The target is a DUF952 domain-containing protein from Gammaproteobacteria. Its binding site spans helices and loops, with exposed hydrophobic side chains set among charged ones.

Target sequence: MVNLIYKICPASIWNKARTRGIFEGSGIDLIDGYIHFSTAEQVAQTAARHFTGQRDLVLVTADATHLSITWEPARDGDLFPHLYDTLPMTAIIRVIDIPVDDNNQHAFPPEIPIYP

Starting design, a 66-residue minibinder: EPLTAEEKKKLLLEKRDKLLKERQPGTEEQVRSVTTDLYKFYESIGSDNFSPMRKLVKEIRKKYLQ

Co-folded model of the target and the binder:
């Protein structure tokens, strides 16, 4: 069973991680000491809440099967996947750009639902 | 006169050491204040490598957030 988790990340930070072979987190991940991920159902909310208007972002799709994911509640009680370690490039399934549209909202691939 | 990068690093390490000297577990807020300052320091010096910061944050969280 494939267990996909998602990370919104600035493209420049992601490109550096690719060169180094590991992703150690960006922004708030470094402050909190773990990488924040989202499920497919959580991505749009994460983008709206934390990334509105930010350009040059990528959506990283990772296979969580071999990652030590800790599911922890956010402020509203919903569980989010967290990784208290680095993310190896071997776990990466896909990286795509998520451009900002004319309504200042990010465009996502079809697997990402736009509503709860 | 603005502090040099080395002076800023020294001040951040002193703040970390003060937190570590406290034998009581810190609150999430207290720990996050320290790790936020560490992030701002690494960002301010234009670091391309956050591995040292990540290790410090992991150490701080392990000791103070059980």
């Amino acid at each position: 069973m494939v267990n996909l988790i998602y990370k919104i990340c600035p493209a420049s930070i992601w490109n550096k991680a690719r060169t180094r072979g590991i992703f150690e987190g960006s922004g708030i991940d470094l402050i909190d000491g773990y990488i924040h991920f989202s499920t497919a159902e959580q991505v749009a909310q994460t983008a709206a809440r934390h990334f509105t208007g930010q350009r040059d972002l990528v959506l990283v799709t990772a296979d969580a099967t071999h990652l030590s994911i800790t599911w922890e509640p956010a402020r509203d009680g919903d569980l989010f996947p967290h990784l208290y370690d680095t993310l190896p490039m071997t776990a990466i399934i896909r990286v795509i750009d998520i451009p900002v549209d004319d309504n200042n909202q990010h465009a996502f691939p079809p697997e990402i639902p736009i509503y709860p | 006169e603005p502090l040099t990068a080395e002076e800023k690093k020294k001040l951040l390490l002193e703040k970390r050491d003060k937190l570590l000297k406290e034998r009581q577990p810190g609150t999430e807020e207290q720990v996050r204040s320290v790790t936020t300052d560490l992030y701002k320091f690494y960002e301010s010096i234009g670091s391309d490598n956050f591995s040292p910061m990540r290790k410090l944050v992991k150490e701080i969280r392990k000791k103070y957030l059980q």

At the start, binder Tyr39, Phe50 and Met53 cover target Leu30, while binder Thr35, Thr36 and Tyr39 surround target Ile31. Polar contacts reach target Arg20, Glu24 and Asp32. Nothing here is measured experimentally; all structures and binding effects are computational predictions. Each trial makes one swap in the incumbent, the best design so far.

Trial 1. Given Asp48Gln, the model expects diminished binding, and the starting design remains the incumbent. Binder Asp48 lies in a loop, just within reach of target Lys16 and Arg20, and the glutamine variant cannot be placed reliably on the target. Removing a negative charge near two basic side chains may cost an electrostatic attraction.

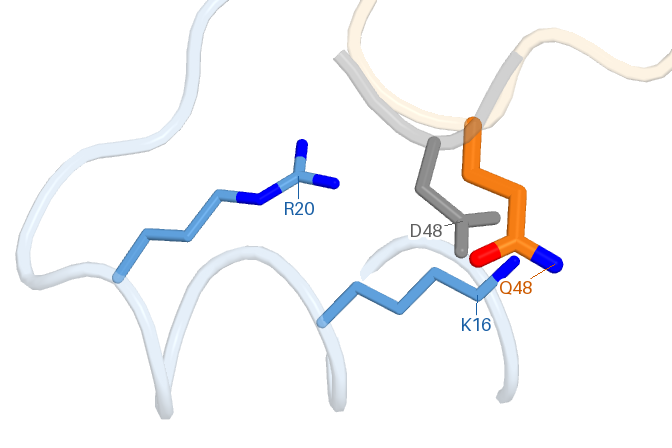
Asp48Gln beside target Lys16 and Arg20, with the old side chain in gray, the new one in orange and target residues in blue. In every panel, a dashed line is a polar contact in that particular model; a bond that most other predictions lack is treated as absent in the text.

Trial 2. When Phe50Val enters the binder, predicted affinity rises sharply, and the variant becomes the incumbent. In helix 3, phenylalanine rests against target Leu30, whereas valine meets both Leu30 and Glu24. The compact, branched side chain appears to fit this spot better than the bulky ring.

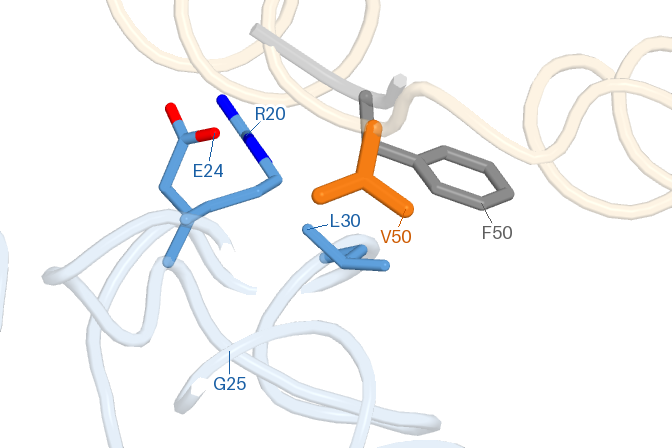
Phe50Val with target Arg20, Glu24, Gly25 and Leu30.

Trial 3. Arg61Lys is predicted to be a neutral change and is not kept. Either side chain reaches from helix 3 to hydrogen-bond with the backbone of target Asp32, suggesting that both long, positive donors serve. Binder Tyr39 also gains a contact with target Gly27, without evident benefit.

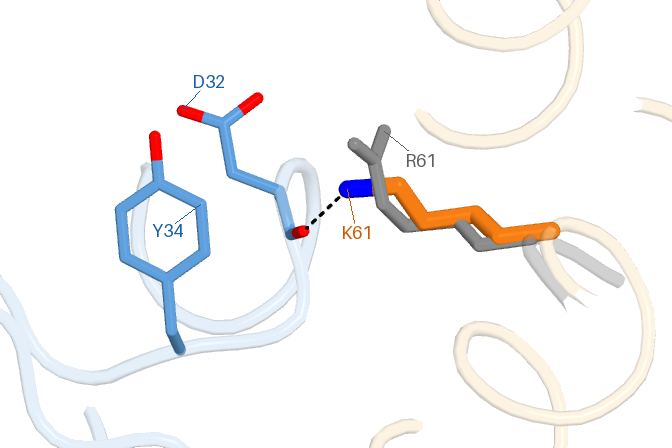
Arg61Lys with target Asp32 and Tyr34.

Trial 4. Per the model, Glu1Asn boosts affinity, and it joins Val50 in the incumbent. Neither residue at this N-terminal loop position makes a lasting contact with the target, so the contacts do not explain the gain.

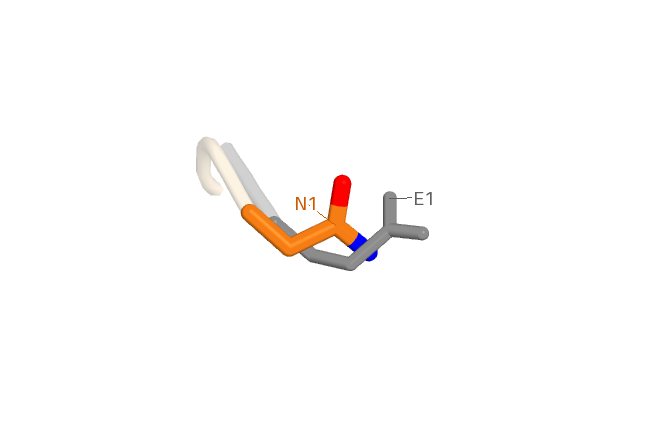
Glu1Asn, with no target residue near enough to draw.

Trial 5. If Val57Ile is made, binding is expected to be much poorer, so valine stays. Binder Val57, in helix 3, only grazes target Leu30, Ile31, Asp32 and Gly33. Isoleucine presses against Leu30 and Ile31, while binder Arg54 and Arg61 gain packing against target Leu30 and Asp32, respectively. More contact need not mean a better fit, and the extra carbon may crowd this stretch of the target.

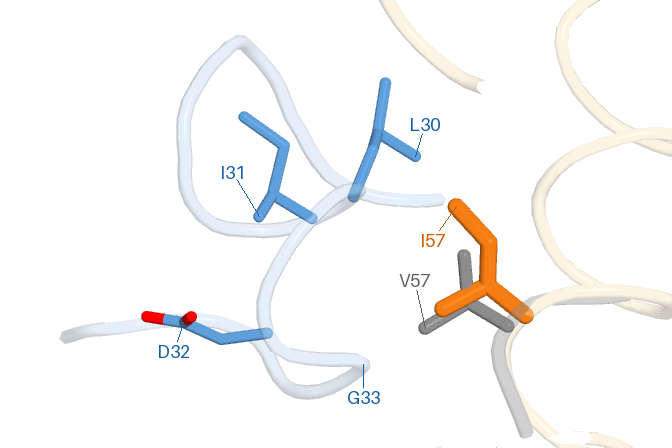
Val57Ile with target Leu30, Ile31, Asp32 and Gly33.

Trial 6. The effect of Tyr39Ile is to reduce predicted binding greatly, and the incumbent stands. The tyrosine in helix 2 lies across target Gly27, Leu30 and Ile31, whereas the variant has no dependable bound arrangement. A shorter, branched side chain probably cannot span the same surface.

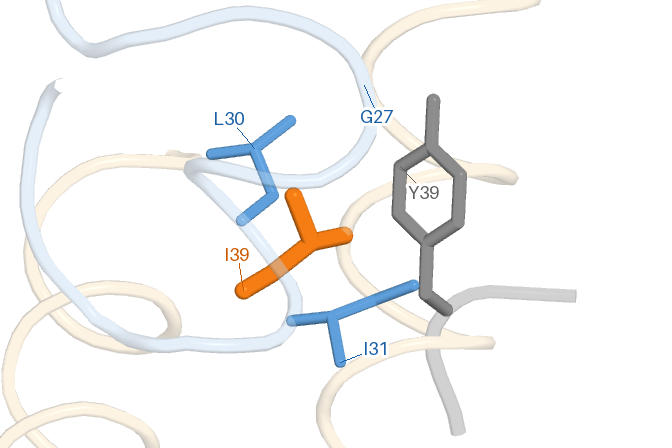
Tyr39Ile laid onto the earlier design's pose, with target Gly27, Leu30 and Ile31.

Trial 7. Given Asp48Tyr, the model expects severely diminished binding, and the swap is dropped. The loop aspartate only brushes target Lys16, while tyrosine packs against it. As with glutamine, the negative charge is gone, and the added packing apparently cannot replace it.

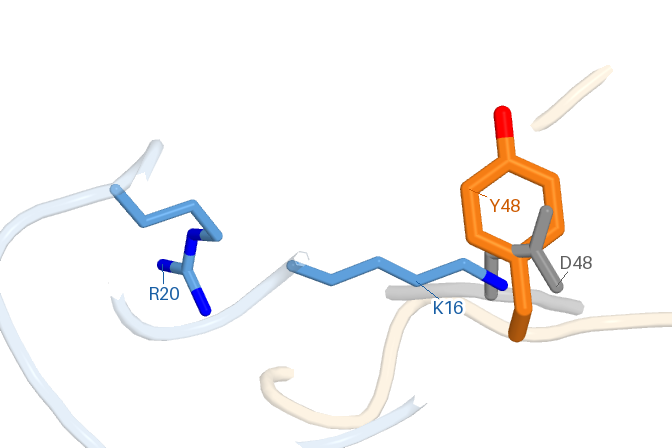
Asp48Tyr with target Lys16 and Arg20.

Trial 8. When Tyr39Phe is introduced, predicted affinity holds, and the incumbent keeps its tyrosine. Both rings cover target Gly27, Leu30 and Ile31. Taken with the isoleucine result, this suggests that the broad aromatic face matters and the hydroxyl is dispensable.

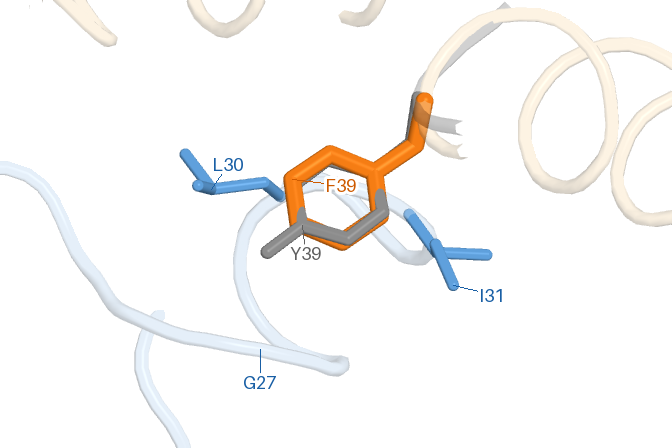
Tyr39Phe with target Gly27, Leu30 and Ile31.

Trial 9. Thr36Ile is predicted to give a much worse binder and is set aside. The threonine in helix 2 sits against target Ile31, but with isoleucine the binder's placement becomes uncertain. Even beside a hydrophobic partner, exchanging a hydroxyl for a larger nonpolar group may spoil a close fit.

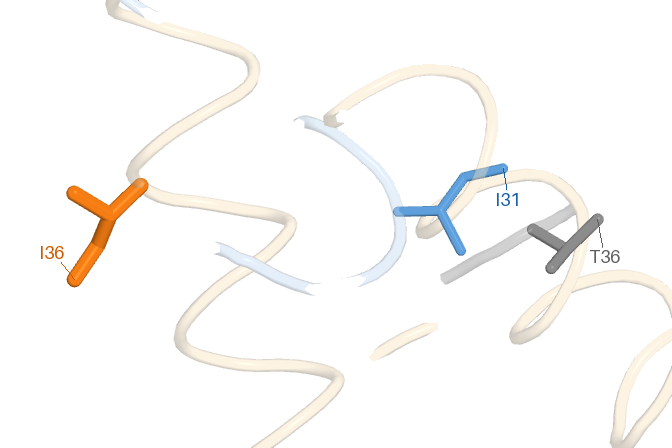
Thr36Ile laid onto the earlier design's pose, with target Ile31.

Trial 10. Per the model, Val50Leu lowers affinity substantially, so Val50 remains. Leucine retains the contact with target Leu30 but loses Glu24, and binder Arg32 no longer leans on target Ile31. Leucine and phenylalanine both extend farther than valine and both lack the Glu24 contact, which points to a preference for a compact side chain.

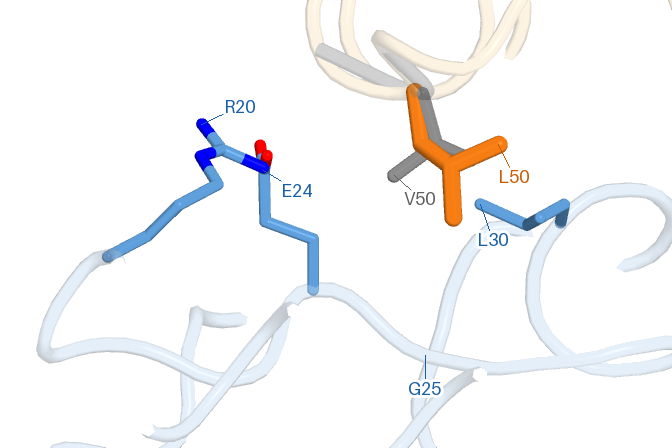
Val50Leu with target Arg20, Glu24, Gly25 and Leu30.

Trial 11. If Pro52Leu is made, binding is expected to be better, and the swap is carried forward with Asn1 and Val50. Neither residue steadily touches the target, but nearby binder Arg54 gains a hydrogen bond to the backbone of target Tyr84. Proline restricts backbone geometry, so its replacement may let helix 3 settle more favorably.

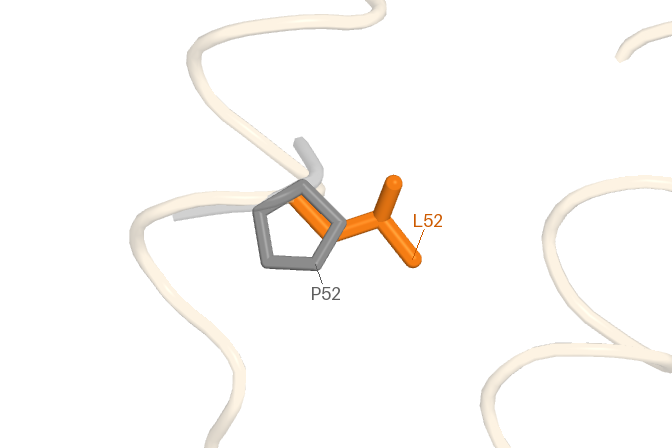
Pro52Leu, with no target residue near enough to draw.

Trial 12. What Arg32Met does is reduce modelled binding steeply, and arginine is retained. From helix 2, binder Arg32 lies against target Ile31 and forms a salt bridge with target Asp32. Methionine offers only packing against that aspartate. Leaving the carboxylate without this positive partner is the likely cost.

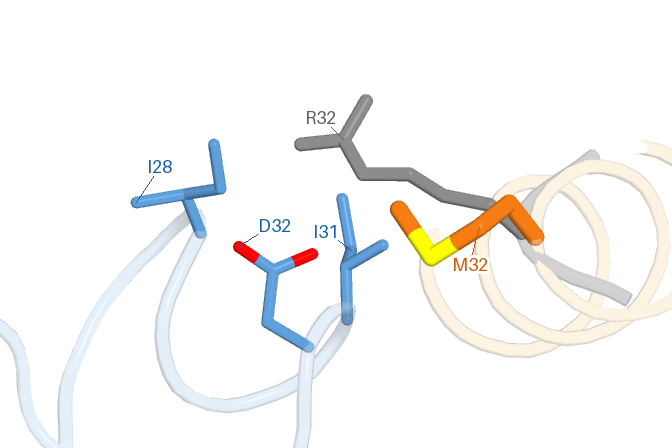
Binder Arg32Met with target Ile28, Ile31 and Asp32.

Trial 13. Given Arg61Glu, the model expects greatly diminished binding, and the incumbent is unchanged. Arginine donates a hydrogen bond to the backbone of target Asp32, whereas the variant yields no trustworthy complex. Unlike arginine or lysine, a glutamate side chain cannot donate this bond, and it may also repel the aspartate.

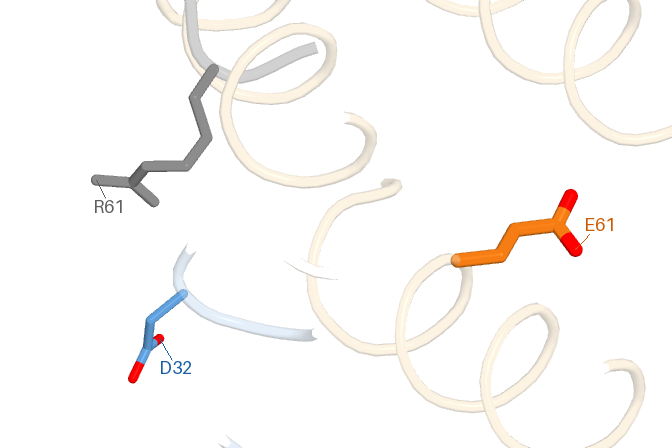
Arg61Glu laid onto the earlier design's pose, with target Asp32.

Trial 14. When Met53Phe goes into helix 3, predicted affinity falls, so methionine stays. Both side chains contact target Leu30. Binder Arg54 gains a salt bridge with target Asp85, but hydrogen bonds to the target backbone disappear: those from binder Arg54 and Lys58 to Tyr84, and from binder Arg61 to Asp32. The rigid ring may shift the helix enough to disturb them.

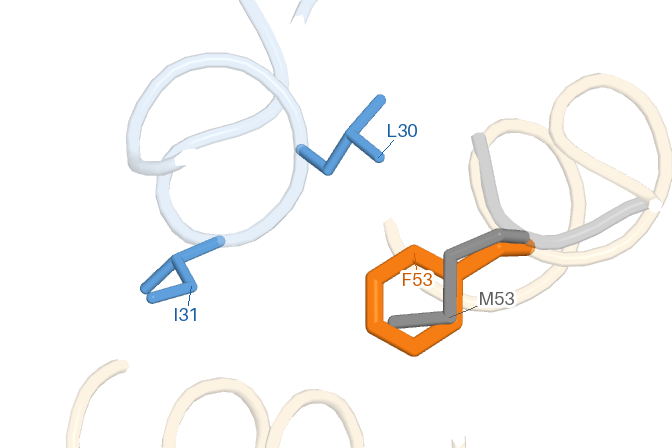
Met53Phe with target Leu30 and Ile31.

Trial 15. Val57Ala is computed to give a far weaker binder and is discarded. Like valine, alanine only skims target residues Leu30 to Gly33. Binder Arg54 and Arg61 gain contacts with target Gly33 and Tyr34, respectively, but binder Arg32 and Thr36 lose target Ile31, and binder Tyr39 loses target Gly27. Since larger and smaller residues both fare badly, valine may act as a spacer that seats both helices.

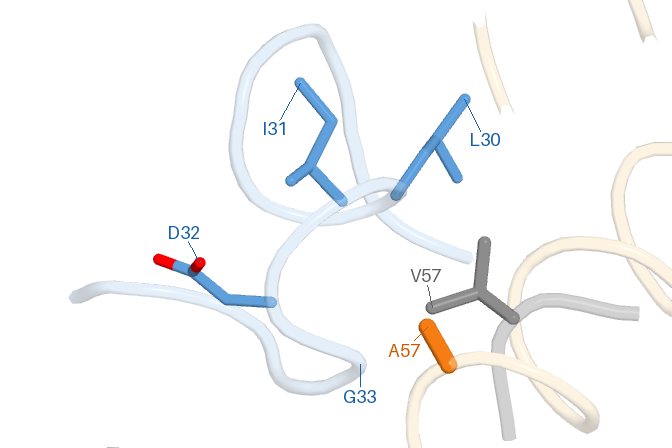
Val57Ala with target Leu30, Ile31, Asp32 and Gly33.

Trial 16. Per the model, Lys58Arg leaves affinity about the same, and it is not adopted. Arginine preserves the lysine's hydrogen bond from helix 3 to the backbone of target Tyr84, and adds packing and a backbone hydrogen bond at target Gly33. Binder Tyr42 also reaches target Leu30. Why these additions bring no advantage is not clear from the contacts.

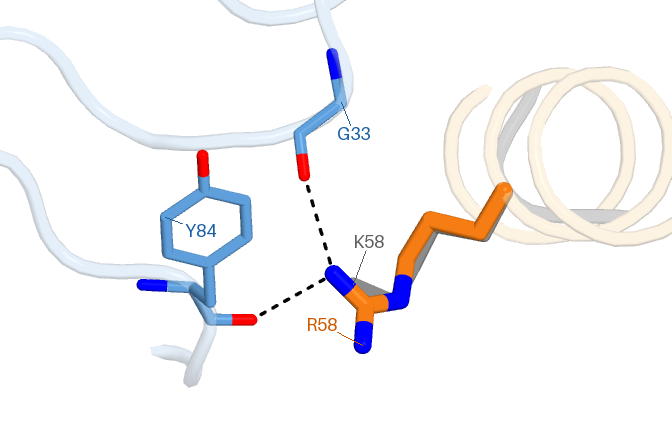
Lys58Arg with target Gly33 and Tyr84.

The best design overall carries Glu1Asn, Phe50Val and Pro52Leu. It is predicted to bind far better than the starting design, and its interface is modelled with confidence.

Final sequence: NPLTAEEKKKLLLEKRDKLLKERQPGTEEQVRSVTTDLYKFYESIGSDNVSLMRKLVKEIRKKYLQ

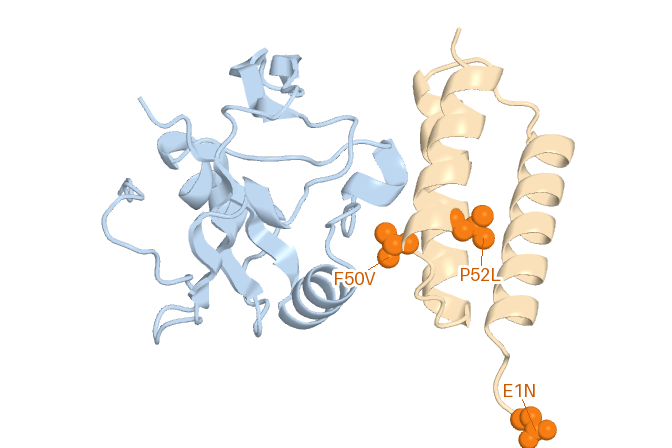
The whole final complex, with the target in pale blue, the binder in pale orange and side chains that differ from the start as orange spheres.

The predictions favor a binder that covers target Leu30 and Ile31 with closely sized side chains. On binder helix 2, this means an aromatic ring at position 39 and a small threonine at 36, beside Thr35, which is not varied and hydrogen-bonds to the backbone of target Ile31. On helix 3, it means compact valines at 50 and 57 and a flexible methionine at 53.

Around this patch, the predictions favor complementary charges and hydrogen-bond donors. Target Asp32 takes a salt bridge from binder Arg32 and a backbone hydrogen bond from arginine or lysine at 61. The backbone of target Tyr84 accepts bonds from binder Arg54 and from lysine or arginine at 58, while binder Ser51 bonds to target Glu24. Binder Asp48 keeps a negative charge near target Lys16 and Arg20, and its backbone bonds to the latter. Away from the interface, binder Asn1 and Leu52 are preferred.

The changes predicted to weaken binding, and so to be avoided, are removing the charge at binder position 32 or 48, reversing it at 61, losing the ring at 39, adding bulk at 36, 50 or 53, and making 57 either larger or smaller, even when the swap adds contacts.